# An antibody Fv against ribosomal protein uL29

The starting design was an antibody Fv lying along a mostly helical surface near the N-terminus of its target, the large ribosomal subunit protein uL29 from a Bacteroidota bacterium. Structures and outcomes alike were computed, so every statement about binding is a prediction from a modeled interface.

Target: MKAEELRAYTMHELHQLLHQKRKELAELRYKNAQSPLSQAPSAIPALKKTIARILTVLNEKRHERS

Starting design: VH: EVQLVESGGGLVQPGGSLRLSCAASGFTVSAHFMHWVRQAPGKGLEWVGLILSLFDFTIYDPKFQDRATISADNSKNTAYLQMNSLRAEDTAVYYCARIGSPKHEYWGQGTLVTVSS VL: DIQMTQSPSSLSASVGDRVTITCRASRDINGYLNWYQQKPGKAPKVLIYYADSLAEGVPSRFSGSGSGTDYTLTISSLQPEDFATYYCLQLSPTSITFGQGTKVEIK

Predicted starting complex, target first:
Amino acid sequence: MKAEELRAYTMHELHQLLHQKRKELAELRYKNAQSPLSQAPSAIPALKKTIARILTVLNEKRHERS
Amino acid sequence: EVQLVESGGGLVQPGGSLRLSCAASGFTVSAHFMHWVRQAPGKGLEWVGLILSLFDFTIYDPKFQDRATISADNSKNTAYLQMNSLRAEDTAVYYCARIGSPKHEYWGQGTLVTVSS
Amino acid sequence: DIQMTQSPSSLSASVGDRVTITCRASRDINGYLNWYQQKPGKAPKVLIYYADSLAEGVPSRFSGSGSGTDYTLTISSLQPEDFATYYCLQLSPTSITFGQGTKVEIK
């Protein structure tokens, strides 16, 4: 997911997406703690990167408002 | 020009199902939050749910969670609402909408569903 | 779940009056609230985004304010074309809910 694609969303849409991605991350971390053979090792870094990009774009939009 | 056109309304018997379509032009449905909203005759607006199909992301109002499914077909640039176990209180005009920024909010004209024996 | 309480349910006012409509959320919604106008037989039209941002093409007599749980739509000088039903829509990250609506009638 590229940051440029995320810039097309509004702040409330980005917050909805952020909430969902954080929920997915929490679920993967729980599953990984119960079973090291899950797919969590490859999915967790990608999901963290997506969350970081959402947060970056949200911060950009906050500066545009202020 | 952006357009949203709902279809699939009509008369349905209690216990039946509806499957509504929201055909979009002027933008790509899969990349945008697409909402379903309904309004019973003489009543207020009621949010049903949304989809962002690019992220496999859906949210439903809890009252519809067990009997509604929102989906999209990217090849047809169309979003769908499926509802089952219909009752008389499901009689409403159903709208699809792209709700977003002040410059980019679009609503269809609605399609009427009547649930009656 | 977030409950939205919109008041009043209806009102009568004269052209030129200042009209105030309120929405209260059951918990903090951080300004994620839109205001809509709907005329009979038509789809809703957005007036205000994010509590206080006027939508494009909407007359400046419309304004929104509020924070936390309490939000207000104000029409500073009611015009004949403002006969409509008004709704708030909360768009928090986990739920989306319309208020019950306020029907505005001219005396």
């Amino acid at each position: 997911m590229k940051a440029e694609e995320l810039r097309a969303y509004t702040m409330h849409e980005l917050h909805q997406l952020l909430h969902q991605k954080r929920k997915e991350l929490a679920e993967l971390r729980y599953k990984n703690a119960q079973s090291p053979l899950s797919q969590a090792p490859s999915a967790i870094p990608a999901l963290k990167k997506t969350i970081a990009r959402i947060l970056t774009v949200l911060n950009e939009k906050r500066h545009e408002r202020s | 020009e952006v357009q949203l056109v709902e279809s699939g309304g009509g008369l349905v018997q209690p216990g039946g199902s509806l499957r509504l379509s929201c055909a979009a032009s002027g933008f790509t449905v899969s990349a945008h939050f697409m909402h379903w909203v309904r309004q019973a005759p003489g009543k207020g607006l009621e949010w049903v749910g949304l989809i962002l199909s690019l992220f496999d992301f859906t949210i439903y109002d809890p009252k519809f969670q067990d009997r509604a499914t929102i989906s999209a077909d990217n090849s047809k640039n169309t979003a769908y609402l499926q509802m089952n176990s219909l009752r008389a209180e499901d009689t409403a005009v159903y709208y699809c909408a792209r709700i977003g920024s002040p410059k980019h909010e679009y609503w269809g004209q609605g399609t009427l569903v009547t649930v009656s024996s | 779940d977030i409950q939205m309480t919109q008041s009043p349910s209806s009102l009568s006012a004269s052209v030129g009056d200042r009209v105030t409509i309120t929405c209260r959320a059951s918990r903090d919604i951080n300004g994620y609230l839109n205001w809509y106008q709907q005329k009979p037989g038509k789809a809703p039209k957005v007036l205000i985004y994010y509590a206080d941002s006027l939508a494009e093409g909407v007359p400046s007599r419309f304004s929104g304010s509020g924070s936390g749980t309490d939000y207000t739509l104000t029409i500073s000088s009611l015009q004949p074309e403002d006969f409509a039903t008004y709704y708030c829509l909360q768009l928090s990250p986990t739920s989306i809910t319309f208020g019950q609506g306020t029907k505005v009638e001219i005396k």

Residues are numbered sequentially along each chain, without an antibody numbering scheme.

The heavy chain surrounded target Y9 with A31, F33, L52 and F55, while its F57 lay against target Q16 and Q20. The light chain covered target H12, H15 and H19 and reached target R65. Each trial was compared with the reference, the best design up to that point.

## The CDR-H2 face and the light-chain edge

Trial 1 combined heavy-chain F57->W with light-chain L91->I, and predicted binding was diminished. F57 had rested on target Q16 and Q20, and L91 on target H12. The mutant could not be placed reliably, so it was unclear whether the larger ring or the branching of isoleucine was responsible.

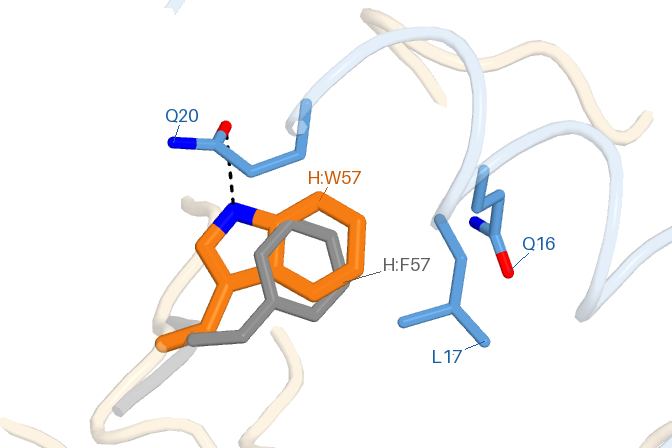
Heavy-chain F57->W beside target Q16, L17 and Q20, with the old side chain gray, the new one orange and target residues blue. Each close-up shows one of several predicted models, with close polar atoms joined by dashes; the text counts only contacts that most of the models share.

In trial 2, the light-chain Y32->H and Y50->F changes were predicted to be neutral for binding. Y32 had packed against target M11, H12 and H15 and hydrogen-bonded to H15; histidine left M11 and bonded to H12 instead. F50 stayed on target R65, adding a backbone hydrogen bond there and packing against H12. This edge seemed to accept alternative rings, and the reference stood.

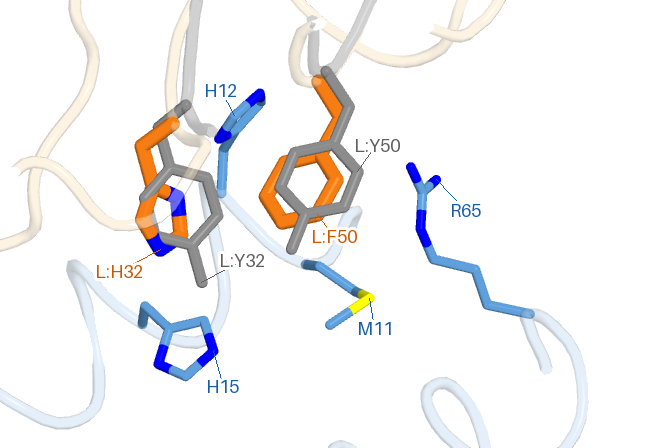
Light-chain Y32->H and Y50->F with target M11, H12, H15 and R65.

Introducing heavy-chain L50->Y and F55->R in trial 3 lowered the predicted affinity. L50 had only grazed target Q16, whereas F55 had nestled among target M1, Y9, L17 and K21. No dependable pose emerged. A charge in that largely nonpolar patch was a plausible cause, though the bulkier tyrosine could also have contributed.

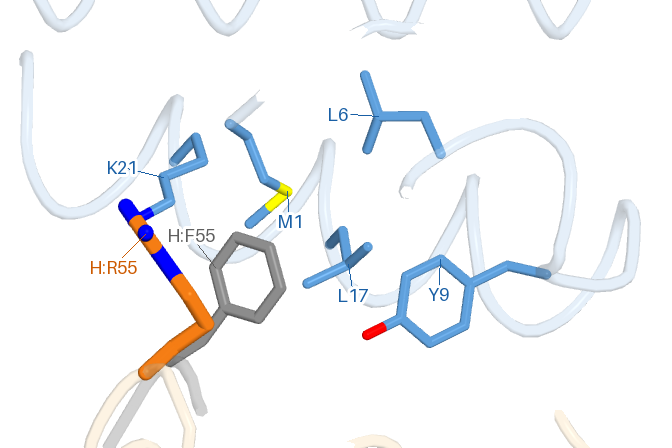
Heavy-chain F55->R with target M1, L6, Y9, L17 and K21.

## CDR-L3 and the helix around target Q16

Trial 4, heavy-chain A31->K with light-chain I96->Y, probably improved binding according to the model. K31 kept alanine's backbone hydrogen bond to target Y9. Where I96 had scarcely reached target Q16, tyrosine both packed against it and hydrogen-bonded to it, an apt use of a long, polar-tipped ring.

Elsewhere, heavy-chain F55 gained packing on target L6 and a backbone hydrogen bond with K21. Light-chain Y32 let go of target H15, and light-chain Y50 moved from target R65 to H12. Neither mutation was tested alone, and both entered the reference.

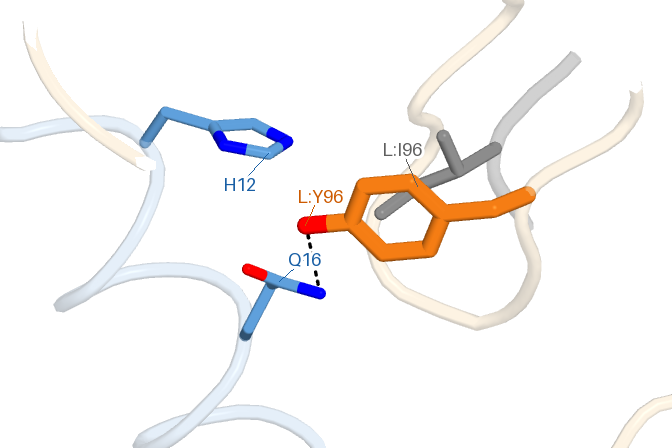
Light-chain I96->Y with target H12 and Q16.

With light-chain P93->L in trial 5, predicted binding was enhanced. Proline had packed only on target Q16 in the reference, while leucine spanned H15, Q16 and H19. Its longer nonpolar side chain apparently covered more of the helix face, outweighing the loss of light-chain Y50's packing on target H12. L93 was carried forward.

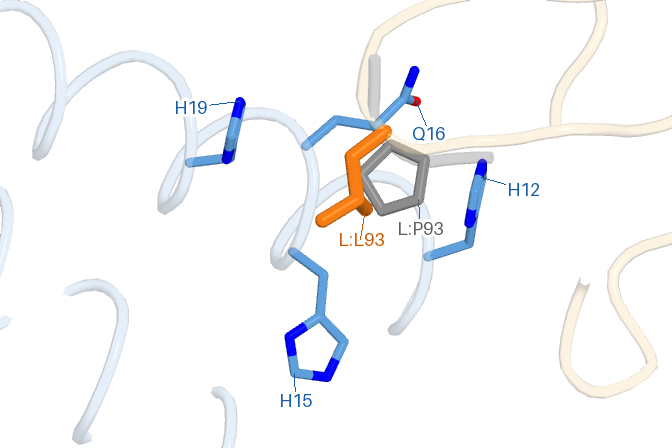
Light-chain P93->L with target H12, H15, Q16 and H19.

## CDR-H2 and the patch around target L17

In trial 6, the heavy-chain F57->P and light-chain Y50->W changes severely hurt predicted binding. F57 had covered target Q16, L17 and Q20, while Y50 only brushed T10 and H12. The model found no convincing arrangement for the mutant. Proline may have distorted CDR-H2, but crowding by tryptophan could not be excluded.

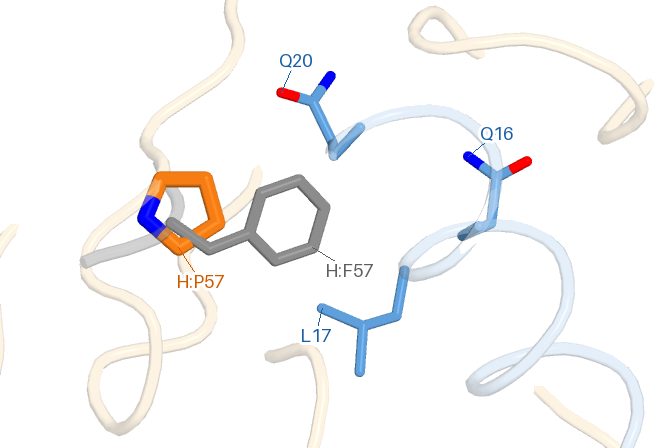
Heavy-chain F57->P with target Q16, L17 and Q20.

Introducing heavy-chain F55->Y alone in trial 7 reduced the computed affinity. Tyrosine kept target Y9 and L17, touched M1 and hydrogen-bonded to E5, but lost phenylalanine's contacts with L6 and K21, including the backbone hydrogen bond. Light-chain Y50 also gained a hydrogen bond to target T10. The new polar contacts apparently did not repay the loss of the plain ring's fit.

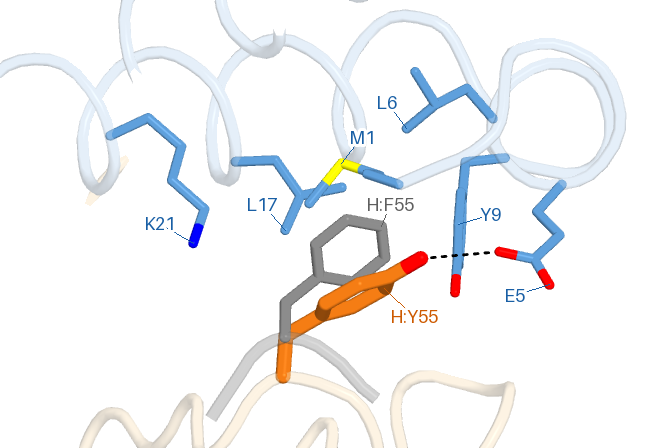
Heavy-chain F55->Y with target M1, E5, L6, Y9, L17 and K21.

Trial 8, heavy-chain L50->D, was predicted to impair binding greatly. Both side chains made only glancing contact with target Q16, and light-chain Y50 regained target H12, so the contacts did not explain the drop. The carboxylate may have been costly to bury, or leucine may have supported the neighboring loops.

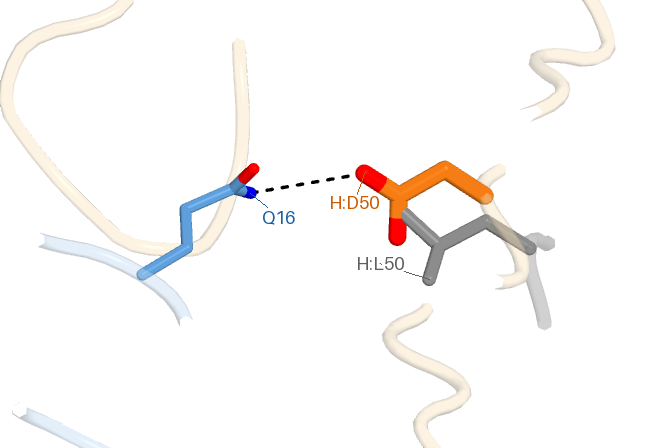
Heavy-chain L50->D near target Q16.

Trial 9 paired heavy-chain F55->R with light-chain T94->E, and modeled binding was sharply diminished. F55 had contacted target L6, Y9, L17 and K21, and T94 had leaned on H19. The new complex was too uncertain to read. The result fitted a preference for phenylalanine at heavy-chain 55, but left glutamate's own effect unknown.

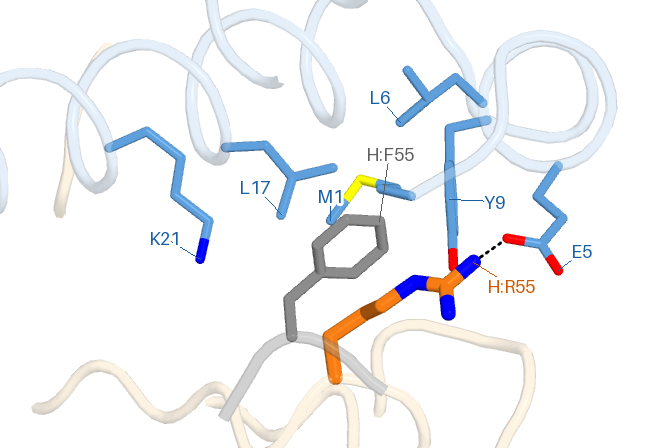
Heavy-chain F55->R with target M1, E5, L6, Y9, L17 and K21.

## The histidine face and its neighbors

The light-chain L93->N change in trial 10 badly hurt predicted binding. Leucine had stretched across target H15, Q16 and H19; with asparagine, no trustworthy pose was found. Since the side chains are similar in size, the site seemed to depend on leucine's nonpolar surface, despite the polar residues opposite.

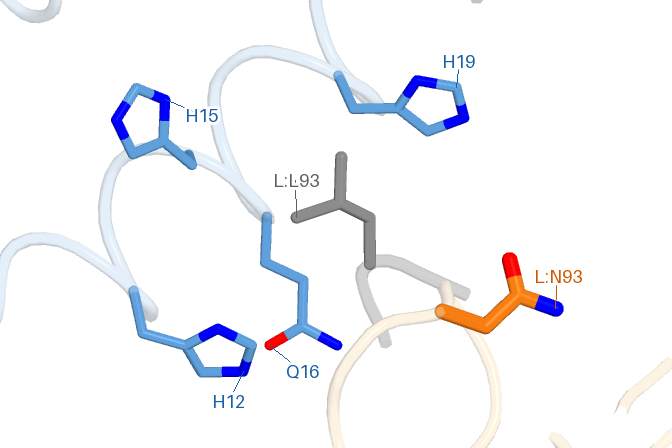
Light-chain L93->N with target H12, H15, Q16 and H19.

Introducing light-chain Y50->N in trial 11 kept the predicted affinity about level. Tyrosine had skimmed target T10 and H12, and asparagine made no lasting contact. The ring apparently contributed little here, and the reference was unchanged.

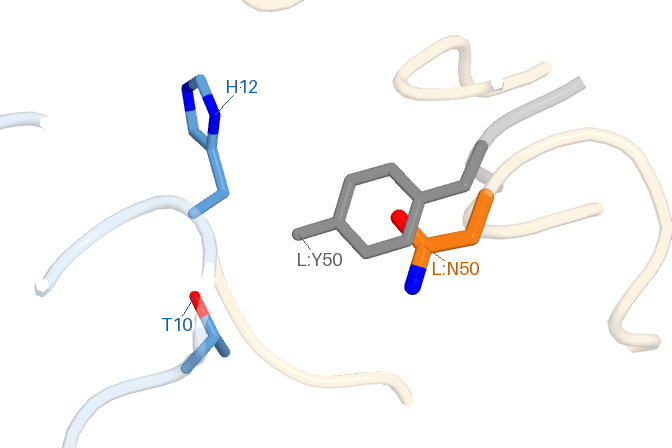
Light-chain Y50->N near target T10 and H12.

Trial 12, heavy-chain F57->L with light-chain T94->D, was expected to improve binding. L57 retained target Q20 but gave up Q16 and L17. D94 kept threonine's packing on target H19, added a hydrogen bond to it and formed a salt bridge with K23, a natural match for a carboxylate.

In the heavy chain, K31 gained packing on target E5 and I59 on Q20, while F33 lost its packing on Y9 and F55 on K21. Light-chain Y50 returned to target H12. The salt bridge was an attractive explanation, but the mutations were never separated. Both joined the reference.

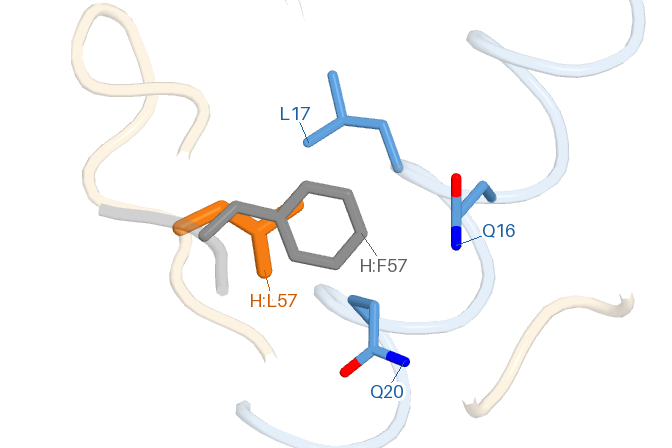
Heavy-chain F57->L with target Q16, L17 and Q20.

For the heavy-chain L52->W and light-chain L93->S mutant of trial 13, predicted binding was much weaker. W52 packed on target Y9 and L17 as leucine had. S93 hardly reached target Q16, forfeiting leucine's packing across H15, Q16 and H19 and a backbone hydrogen bond with Q20. Heavy-chain contacts also shifted from target K2 and E5 toward M1. The loss at light-chain 93 echoed trial 10, although tryptophan may have shared the blame.

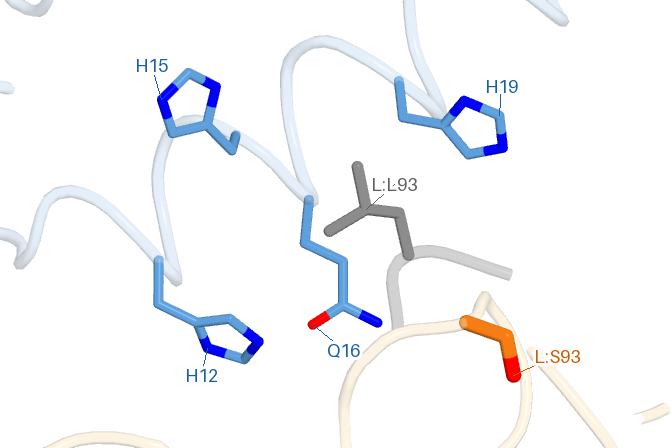
Light-chain L93->S with target H12, H15, Q16 and H19.

## CDR-H3 and the interface rim

The heavy-chain S101->T change in trial 14 was neutral for predicted binding. The added methyl group turned a slight touch on target T10 into packing, perhaps too small a gain to matter. It was not retained.

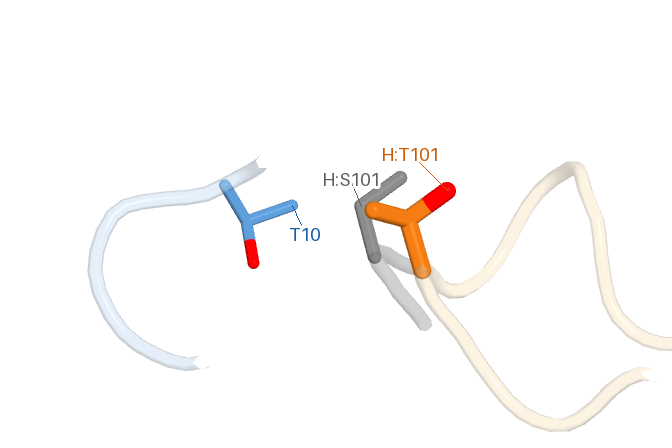
Heavy-chain S101->T beside target T10.

Introducing heavy-chain L52->I and S101->R in trial 15 left the modeled affinity about the same. Arginine reached much further than serine, packing on target T10, hydrogen-bonding to the A8 backbone and forming a salt bridge with E13. Isoleucine loosened leucine's hold on target Y9 and L17, which heavy-chain F33 picked up, while heavy-chain packing on target K2 and E5 was lost. Gains and losses may have canceled, and neither mutation was kept.

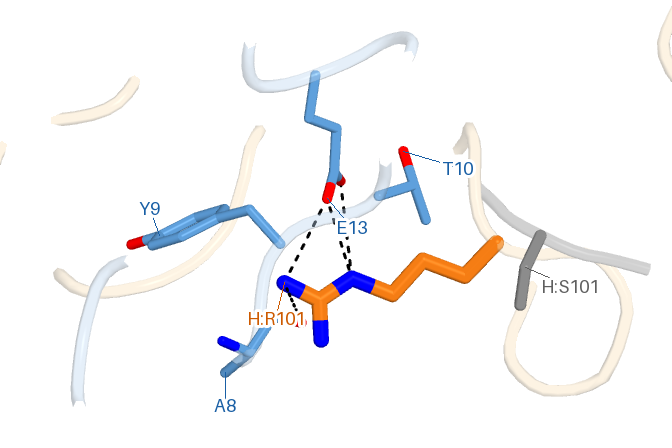
Heavy-chain S101->R with target A8, Y9, T10 and E13.

In trial 16, heavy-chain T58->I probably made no difference to predicted binding. Neither side chain consistently touched the target, and threonine stayed.

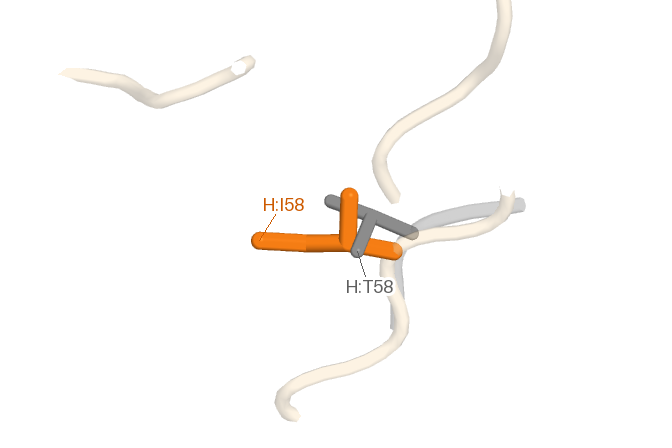
Heavy-chain T58->I, with no target residue close enough to be drawn.

## The whole interface

The best design came from trial 12 and carried heavy-chain A31->K and F57->L with light-chain P93->L, T94->D and I96->Y. It was predicted to bind far better than the start, with moderate confidence in the modeled interface.

Final design: VH: EVQLVESGGGLVQPGGSLRLSCAASGFTVSKHFMHWVRQAPGKGLEWVGLILSLFDLTIYDPKFQDRATISADNSKNTAYLQMNSLRAEDTAVYYCARIGSPKHEYWGQGTLVTVSS VL: DIQMTQSPSSLSASVGDRVTITCRASRDINGYLNWYQQKPGKAPKVLIYYADSLAEGVPSRFSGSGSGTDYTLTISSLQPEDFATYYCLQLSLDSYTFGQGTKVEIK

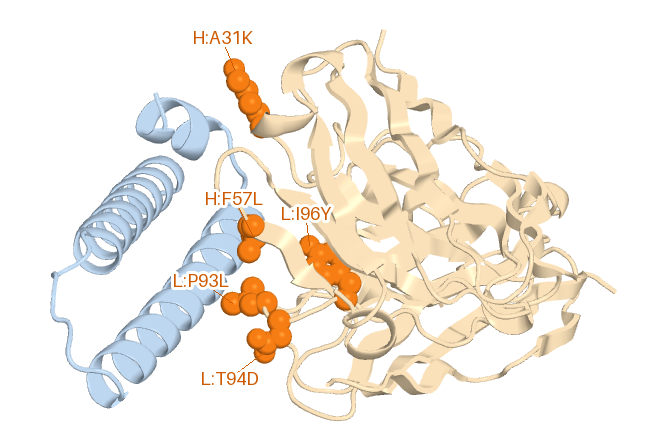
The final complex, with the target pale blue, the binder pale orange and side chains that differ from the start as orange spheres.

The predictions favored nonpolar packing at both ends of the site. Heavy-chain F55 sat among target K2, L6, Y9, L17 and T50, with heavy-chain L52 beside it, and light-chain L93 lay across target H15, Q16 and H19. Single mutations supported phenylalanine at heavy-chain 55 and leucine at light-chain 93 most directly.

Around these, the favored design matched polar partners: light-chain Y96 to target Q16, light-chain D94 to target H19 and K23, and heavy-chain K31 to target E5. These residues, like heavy-chain L57 on target Q20, were supported only as members of pairs. Light-chain 50 and heavy-chain 58 and 101 tolerated some substitutions without a predicted gain.

The predictions argued against a hydroxyl or positive charge at heavy-chain 55, small polar side chains at light-chain 93, and aspartate at heavy-chain 50. Tryptophan or proline at heavy-chain 57 also warranted caution, though neither was tested alone.